Designing an antibody Fv against a bacterial heavy metal transport/detoxification protein

The site on this target is a patch of helix and loop that mixes acidic side chains, amides, cysteines and hydrophobic groups. A binder has to bury the greasy parts while giving polar groups partners to replace the water they lose. The target is a bacterial heavy metal transport/detoxification protein, or possibly one domain of it. All structures and outcomes here are model predictions, untested by experiment.

Target sequence: MKFKVKNVNCINCVNLIKNSLQDEYGPIDIDLENKILNVNLQEEQLENFKNEIQDLGFEIVERI

Starting Fv: VH: EVQLVESGGGLVKPGGSLKLSCAASGFTFEDYAMSWVRQTPEKRLEWVATIIQYNGATYYPDSVKGRFTISRDNAKNSLYLQMSSLRSEDTAMYYCARLPPDPRLLHLMDYWGQGTSVTVSS VL: EIVLTQSPALMAASPGEKVTITCSVSLSIDTKRLFWYQQKSETSPKPWIYGASNLISGVPVRFSGSGSGTSYSLTISSMEAEDAATYYCQQYSGVLITFGGGTKLEIK

Predicted complex (target, then binder):
């Protein structure tokens, strides 16, 4: 699944997301320039993933 | 040794303004998110502001949003809280607190200062 | 807003007694979001338990945390005089943080 993300402005933001969430959700790819996050989610994981992104101070704006 | 030292508290009248400072030492300040938490005379703890280290984003509860501004100066290892439109319910001990970057401890406040007292009274 | 309600607000225990303090959460949360702090008189709060059940380094093993969903507790297996303090639970949801009202624990 691909998402537009908000407040992901720096490499430390990308590293925080990867370090916090990859163990649970698998590999996370982030295009910092275009603010696009890619992760292999099952549909039942989507709401929890959004909540954990918000916990870090970021936001999923929309699914692409 | 991690140290957080708050200052700038005092007595102010309702509607007044006050700026609190927190001097940090013993750690790489710019690597940590920081918060202000207040403790009321009734001993209730209330979170009042957070500033995130990696993007500079700030967050507030509705009770202080629009009246309080958290900021930081990484070159001075300093955290600030600008308070305006102060009310009697803002009377509290104000603590500066550090938030570790460890994801297991997300939003835990691992070190607190000793606090600075703010009294809002006529 | 997620409200944390601690019970009891005040209690006393004799040395050696088992103590249980509760934190009720207005909305179900993941255990990772729940923390406990200890605050002694005239000092600032100290982290005590993280992720509902994990002791912060240096916390005596007589302390434990448990719970899930809307109900969490801090337990002291055998009260000691040094455990007299006020205990606060904390949660986060997104970047928003709320605390319980506190439980003041006194030694008899």
């Amino acid at each position: 699944m691909k998402f537009k993300v908000k407040n992901v402005n720096c490499i430390n933001c990308v590293n925080l997301i990867k370090n916090s969430l990859q163990d649970e959700y698998g590999p996370i790819d982030i295009d910092l320039e275009n603010k696009i996050l890619n992760v292999n989610l099952q549909e039942e994981q989507l709401e929890n993933f959004k909540n954990e992104i918000q916990d870090l101070g970021f936001e999923i704006v929309e699914r692409i | 040794e991690v140290q957080l030292v708050e200052s700038g508290g005092g007595l102010v009248k309702p509607g007044g303004s006050l700026k609190l400072s927190c001097a940090a030492s013993g750690f790489t300040f710019e690597d940590y998110a920081m918060s202000w938490v207040r403790q009321t005379p009734e001993k209730r703890l209330e979170w009042v502001a957070t500033i995130i280290q990696y993007n500079g984003a700030t967050y507030y509860p509705d009770s202080v949003k629009g009246r309080f501004t958290i900021s930081r100066d990484n070159a001075k290892n300093s955290l600030y809280l600008q308070m305006s439109s102060l009310r009697s319910e803002d009377t509290a001990m104000y603590y500066c607190a550090r938030l570790p970057p460890d994801p297991r401890l997300l939003h835990l406040m691992d070190y607190w200062g000793q606090g600075t007292s703010v009294t809002v009274s006529s | 807003e997620i409200v944390l309600t601690q019970s009891p607000a005040l209690m006393a225990a004799s040395p050696g007694e088992k103590v249980t303090i509760t934190c009720s959460v207005s909305l179900s949360i993941d255990t990772k979001r729940l923390f406990w702090y200890q605050q002694k008189s005239e000092t600032s709060p100290k982290p005590w338990i993280y992720g509902a059940s994990n002791l912060i380094s240096g916390v005596p093993v007589r302390f434990s945390g448990s719970g899930s969903g809307t109900s969490y507790s801090l337990t002291i297996s055998s009260m000691e005089a040094e455990d007299a303090a006020t205990y606060y639970c904390q949660q986060y949801s997104g970047v928003l943080i709320t605390f319980g009202g506190g439980t003041k624990l006194e030694i008899k």

Binder residues carry H: for the heavy chain or L: for the light, while target residues have no prefix. Numbering runs sequentially along each chain, not by an antibody scheme.

At the start, CDR-H2 meets the loop residues N7 and G57 and the helical N12 and L16. CDR-H3 and the light chain gather around E52, D55 and L56, also helical. Each mutant is made from and compared with the incumbent, the best design so far.

Mutant 1. What does H:A57Q do? Result: the modelled interaction gets weaker. The CDR-H2 alanine has no steady contact with the target, and with the longer, polar glutamine the complex cannot be placed reliably, so contacts offer no explanation. The starting design remains the incumbent.

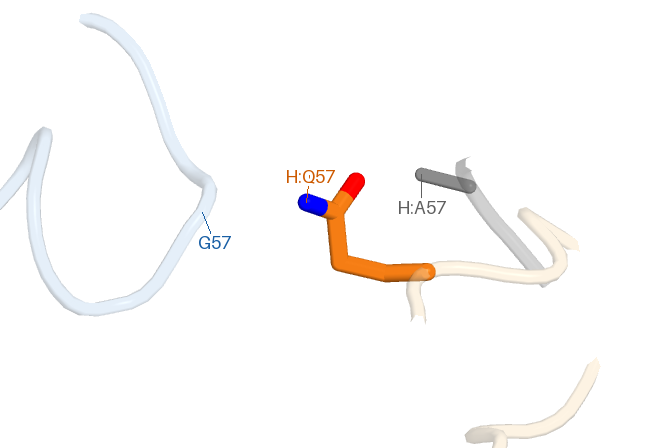
H:A57Q beside target G57, with the old side chain gray, the new one orange and target residues blue, as in all close-ups. Throughout, dashed lines are the polar contacts of just the one model drawn; a bond that most other predictions lack is treated as absent in the text.

Mutant 2. What follows from H:Y54F? Result: no appreciable predicted change. The CDR-H2 tyrosine rests against N12 and L16, and phenylalanine keeps those contacts while adding C10 and C13. The hydroxyl appears dispensable, but removing it brings no advantage, and tyrosine stays.

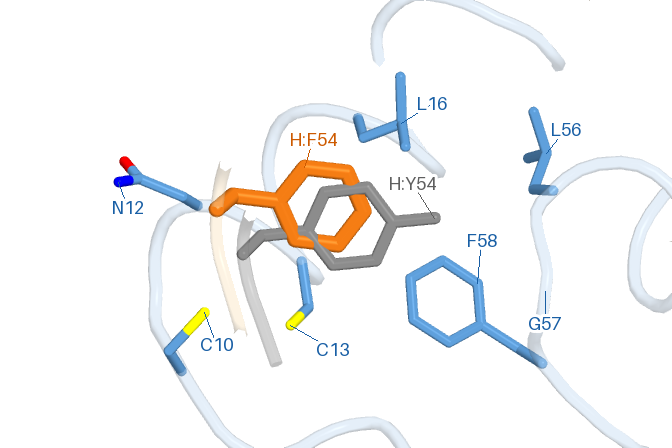
H:Y54F with target C10, N12, C13 and L16 among the residues drawn.

Mutant 3. How does H:P101T fare? Result: it is expected to hurt. This CDR-H3 proline makes no lasting target contact, and the threonine mutant has no dependable pose. Proline restricts the backbone, so replacing it may alter the loop in this background. The incumbent stands.

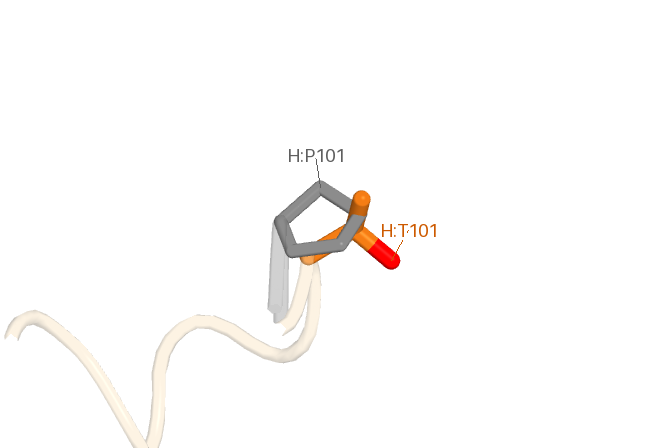
H:P101T laid onto the earlier design's pose, with no target residue close enough to draw.

Mutant 4. What happens with H:I52M + H:A57Q + H:P101T? Result: a predicted gain. None of the old residues holds a steady contact. Now H:M52 in CDR-H2 grazes L56, H:Q57 lies against N7, and H:Y59 gains packing on G57, while H:T101 stays clear of the target. H:A57Q and H:P101T each give a predicted loss alone, so context matters. The flexible methionine may help the surface settle, but it is never tested separately. This mutant becomes the incumbent.

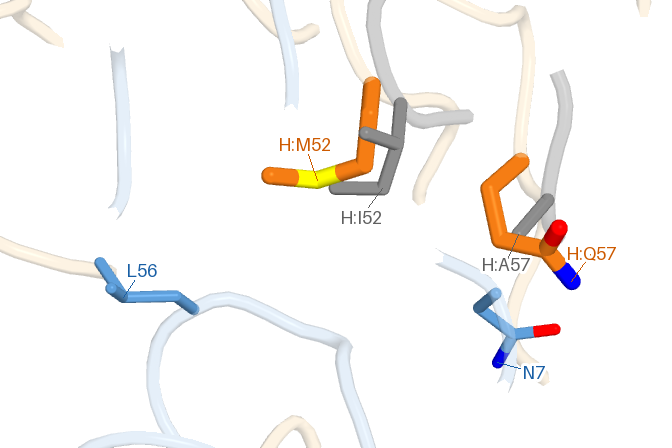
H:A57Q and H:I52M with target N7 and L56.

Mutant 5. What comes of H:N55L + H:L106K + L:R33S? Result: a large predicted loss, with no credible pose. In the incumbent, H:N55 of CDR-H2 hydrogen-bonds to the N7 backbone and touches C13, H:L106 of CDR-H3 covers D55 and L56, and L:R33 of CDR-L1 forms a salt bridge with D55. The substitutions remove an amide, put charge against a hydrophobic neighbour and delete the bridging cation. Any could be responsible, and none is kept.

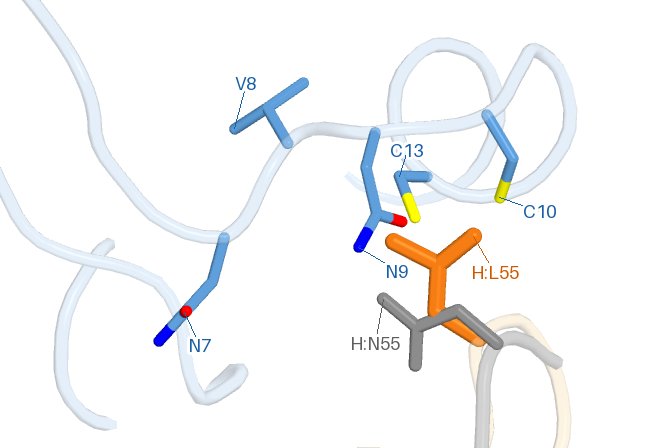
H:N55L laid onto the earlier design's pose, near target N7, V8, N9, C10 and C13.

Mutant 6. What is the effect of H:Y59H + L:K32R + L:G94D? Result: the modelled interaction gets much weaker, and its geometry is uncertain. Beforehand, H:Y59 of CDR-H2 lies on G57 and hydrogen-bonds to its backbone, L:K32 of CDR-L1 pairs with E52, and the backbone of L:G94 in CDR-L3 bonds to D55. Arginine preserves the charge, but histidine has less reach than tyrosine, and the new aspartate could repel D55. These causes cannot be separated, and the incumbent holds.

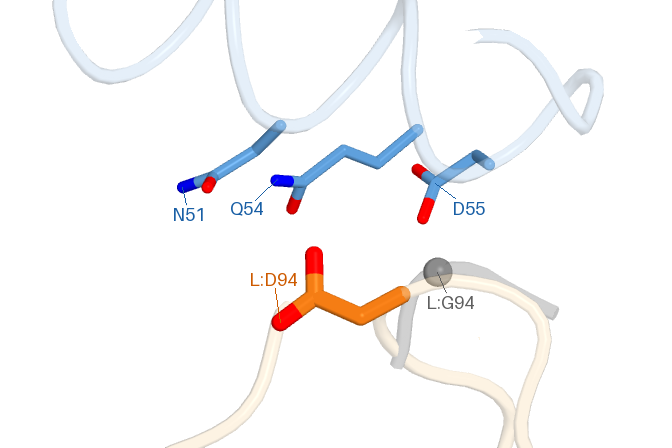
L:G94D laid onto the earlier design's pose, near target N51, Q54 and D55.

Mutant 7. How does H:H107E + L:S93P + L:G94S perform? Result: it is expected to hurt badly, and no trustworthy pose emerges. All these positions adjoin D55: H:H107 of CDR-H3 hydrogen-bonds to its backbone, L:S93 brushes it, and L:G94 bonds to it through the main chain. Glutamate brings like charge nearby, while proline and the loss of glycine could reshape CDR-L3. The set is discarded.

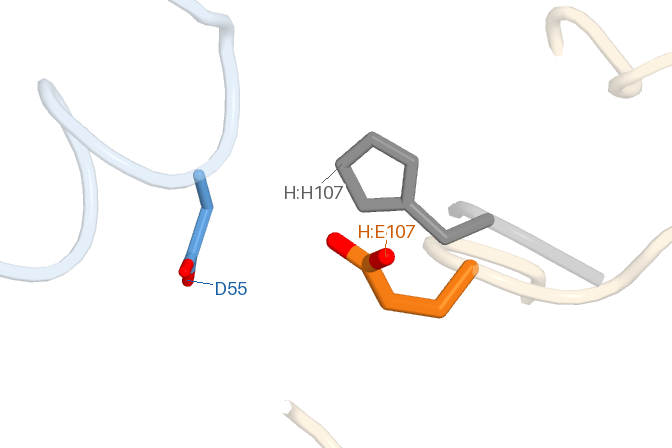
H:H107E laid onto the earlier design's pose, beside target D55.

Mutant 8. What does H:Y54F do in the present incumbent? Result: the modelled interaction is essentially unchanged. Tyrosine here contacts N12, whereas phenylalanine also reaches C10 and L16. Again the wider contact brings no predicted benefit, and the substitution is not adopted.

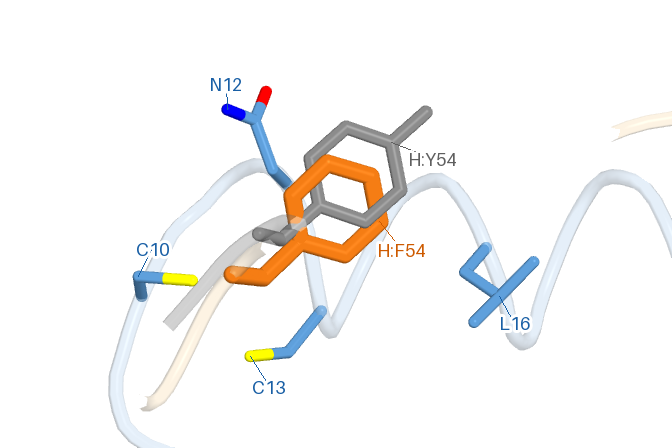
H:Y54F with target C10, N12, C13 and L16.

Mutant 9. What follows from H:Y54F + H:T58E + H:D102N? Result: the modelled interaction gets stronger. The ring at H:54 sits against N12 before and after, and neither H:58 in CDR-H2 nor H:102 in CDR-H3 has a steady contact in either form. Since H:Y54F alone is neutral, moving a negative charge from CDR-H3 to CDR-H2 may matter, but the contacts do not explain the result. All three substitutions enter the incumbent.

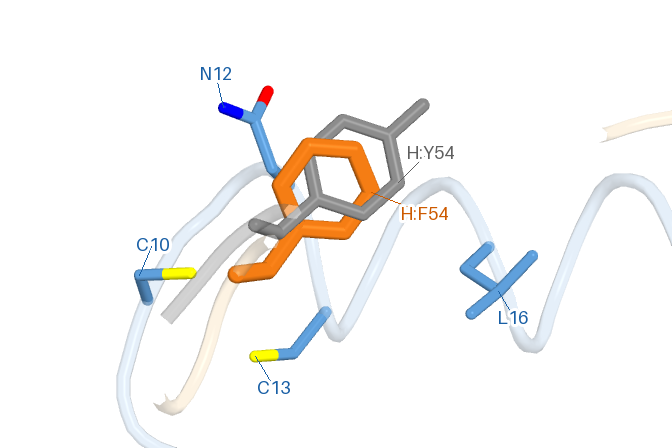
H:Y54F in the combined mutant, with target C10, N12, C13 and L16.

Mutant 10. How does H:F54L fare? Result: a large predicted loss. Phenylalanine contacts N12, and leucine touches N12, C13 and L16, so the loss comes despite broader contact. With tyrosine and phenylalanine interchangeable, the likely need is a flat aromatic ring, which a branched aliphatic group cannot imitate. H:F54 stays.

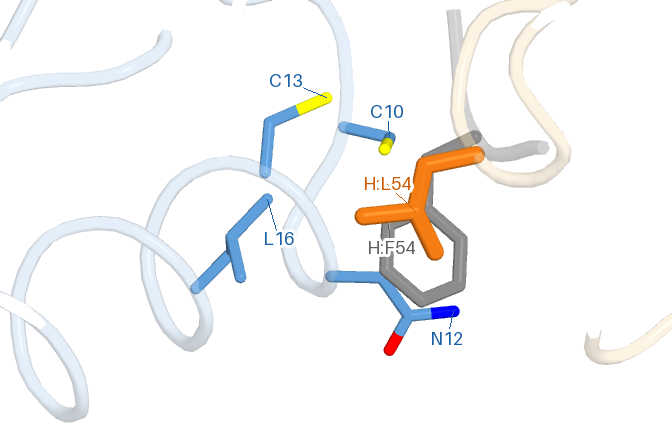
H:F54L with target C10, N12, C13 and L16.

Mutant 11. What happens with H:Y59A + H:H107N + L:S93T? Result: the modelled interaction weakens sharply, leaving no reliable pose. The incumbent uses H:Y59 and H:H107 to hydrogen-bond to the backbones of G57 and D55 respectively, with L:S93 only skimming D55. Alanine cannot supply such a side-chain bond, and asparagine may miss the histidine's geometry. Blame cannot be assigned singly, and nothing is carried forward.

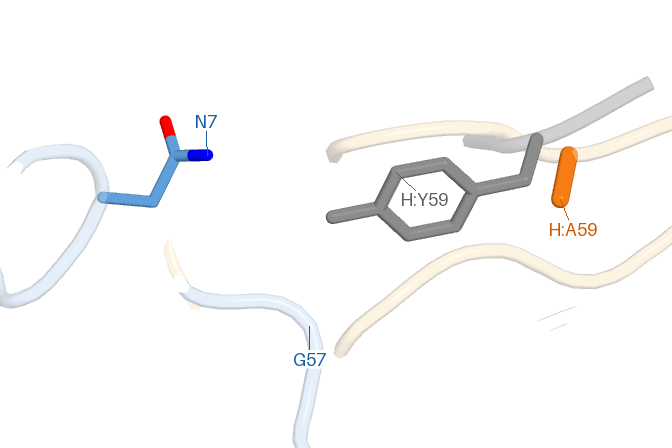
H:Y59A near target N7 and G57.

Mutant 12. What is the effect of H:L99A? Result: a large predicted gain. Neither leucine nor alanine at this position near the base of CDR-H3 makes a steady target contact, so the effect is presumably indirect. A smaller side chain may give the loop room to adopt a better-fitting shape. H:A99 joins the incumbent.

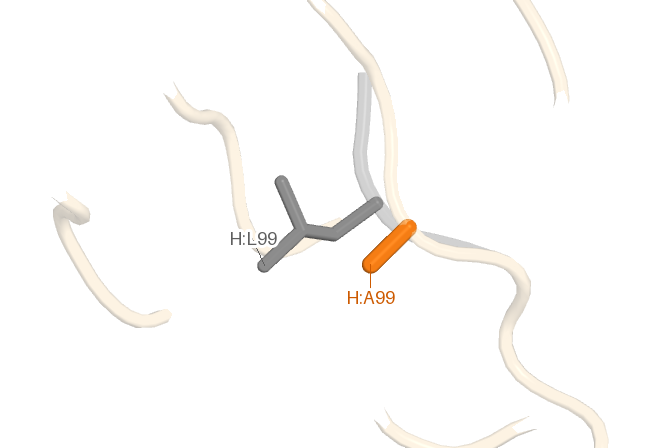
H:L99A, with no target residue close enough to draw.

Mutant 13. What comes of H:N55D + H:P103G + H:L106M? Result: it is expected to hurt a great deal. H:N55 now hydrogen-bonds to the backbones of N7 and G57 and lies against N7 and F58. Aspartate, which lacks the amide's hydrogen-bond donor, keeps none of this. In CDR-H3, glycine only grazes S20 where proline rests on it, and methionine retains L56 but loses D55. A new bond from H:Q57 to the N7 backbone evidently fails to offset the combined losses. The incumbent remains.

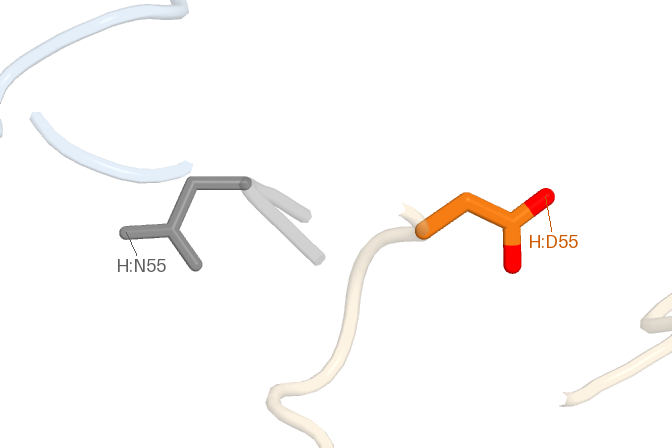
H:N55D with the old binder laid onto the new pose and no target residue close enough to draw.

Mutant 14. How does L:S93K perform? Result: the predicted interaction stays about level. Serine and lysine both make only glancing contact with D55, and no new salt bridge appears. Opposite charge nearby seems to be of little use without a suitable orientation. Serine is retained.

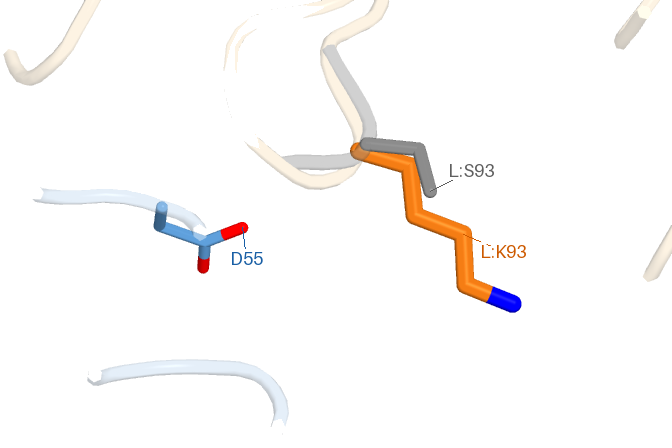
L:S93K beside target D55.

Mutant 15. What does H:N55D + H:P103L + L:R33G do? Result: a steep predicted loss, with no well-defined pose. The substitutions disturb the bonds from H:N55 to N7 and G57, the fit of H:P103 against S20, and the salt bridge from L:R33 to D55. Every mutant that replaces H:N55 or L:R33 fares poorly, though always with other changes present. This set is dropped too.

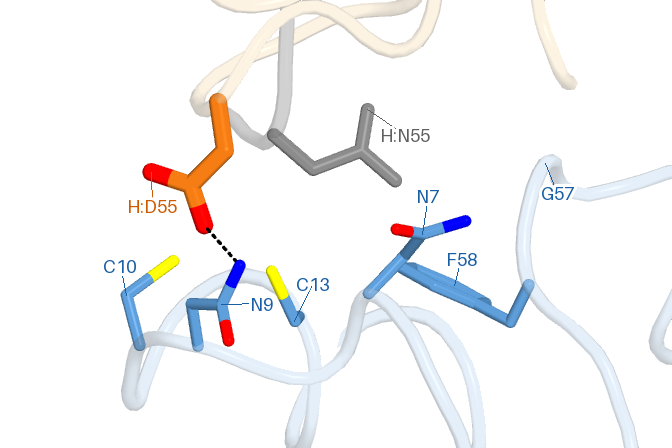
H:N55D with target N7, N9, C10, C13, G57 and F58.

Mutant 16. What follows from H:Q53P? Result: it is expected to help. The CDR-H2 glutamine just brushes L16. Proline makes no steady contact, but neighbouring H:F54 now packs against L16. Proline may stiffen the loop in a shape that presents the ring well, and this mutant becomes the incumbent.

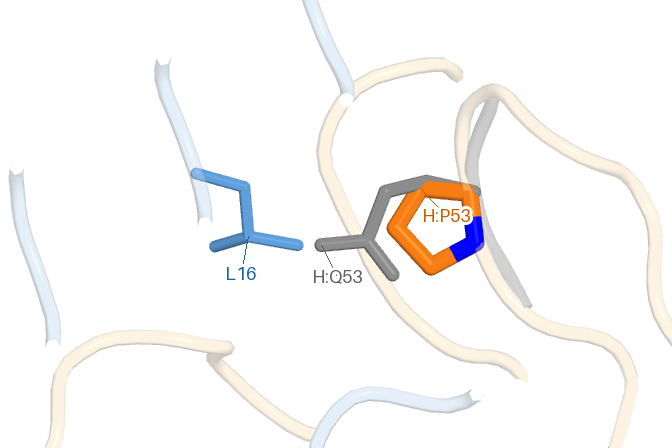
H:Q53P beside target L16.

Mutant 17. How does H:H107Y fare? Result: the modelled interaction gets far weaker. Tyrosine preserves the hydrogen bond to the D55 backbone and adds packing there. Elsewhere, H:M52 leaves L56, H:F54 leaves L16, and H:N55 loses its bond to G57. The larger ring probably shifts the binder, gaining local contact at the expense of CDR-H2. Histidine stays.

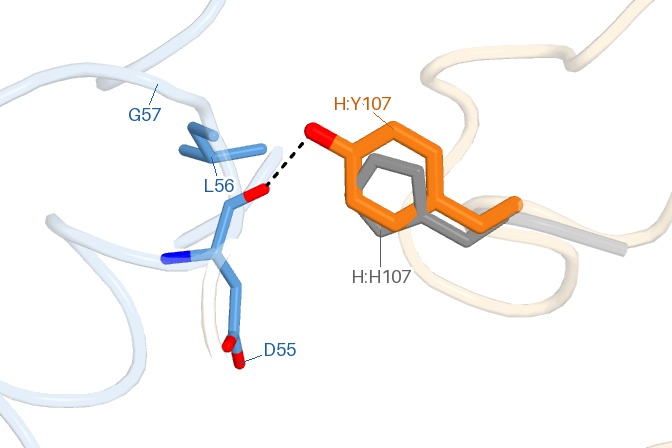
H:H107Y with target D55, L56 and G57.

Mutant 16 is the best design overall, with a confidently modelled interface and a large predicted gain over the start. It carries H:I52M + H:Q53P + H:Y54F + H:A57Q + H:T58E + H:L99A + H:P101T + H:D102N, and its light chain is unchanged.

Final Fv: VH: EVQLVESGGGLVKPGGSLKLSCAASGFTFEDYAMSWVRQTPEKRLEWVATIMPFNGQEYYPDSVKGRFTISRDNAKNSLYLQMSSLRSEDTAMYYCARAPTNPRLLHLMDYWGQGTSVTVSS VL: EIVLTQSPALMAASPGEKVTITCSVSLSIDTKRLFWYQQKSETSPKPWIYGASNLISGVPVRFSGSGSGTSYSLTISSMEAEDAATYYCQQYSGVLITFGGGTKLEIK

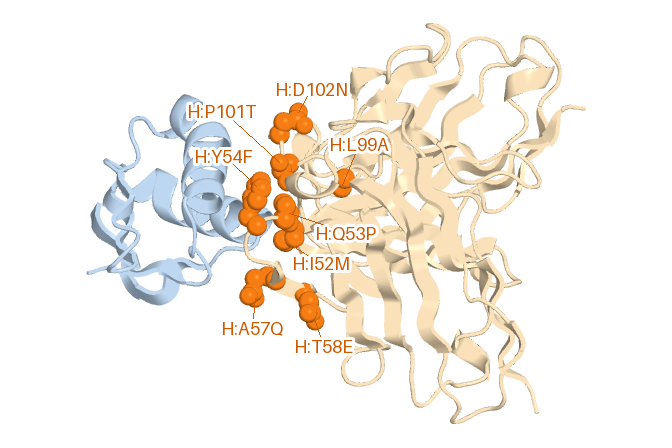
The final complex, with the target pale blue, the binder pale orange and side chains that differ from the start as orange spheres.

What does this target want from a binder? Around the acidic helix, the predictions favor cations at L:K32 and L:R33 for E52 and D55, with H:H107 and the L:G94 backbone supplying hydrogen bonds and H:L106 and L:Y92 supplying packing. At the loops, they favor the neutral amide of H:N55 for the N7 and G57 backbones and the long reach of H:Y59 to G57. The final model also sets H:Q57 on N7, H:M52 on L56 and H:P103 on S20. Most of these preferences rest on contacts and combined substitutions.

Single substitutions give clearer evidence: the predictions favor an aromatic ring at H:54 against N12 and L16, histidine over tyrosine at H:107, and, away from direct contact, alanine at H:99 and proline at H:53. They disfavor leucine at H:54 and, less certainly, new acids near D55 or replacement of H:N55 or L:R33. Extra contacts alone are a poor guide, since the clearest predicted gains come from side chains that make no steady contact with the target.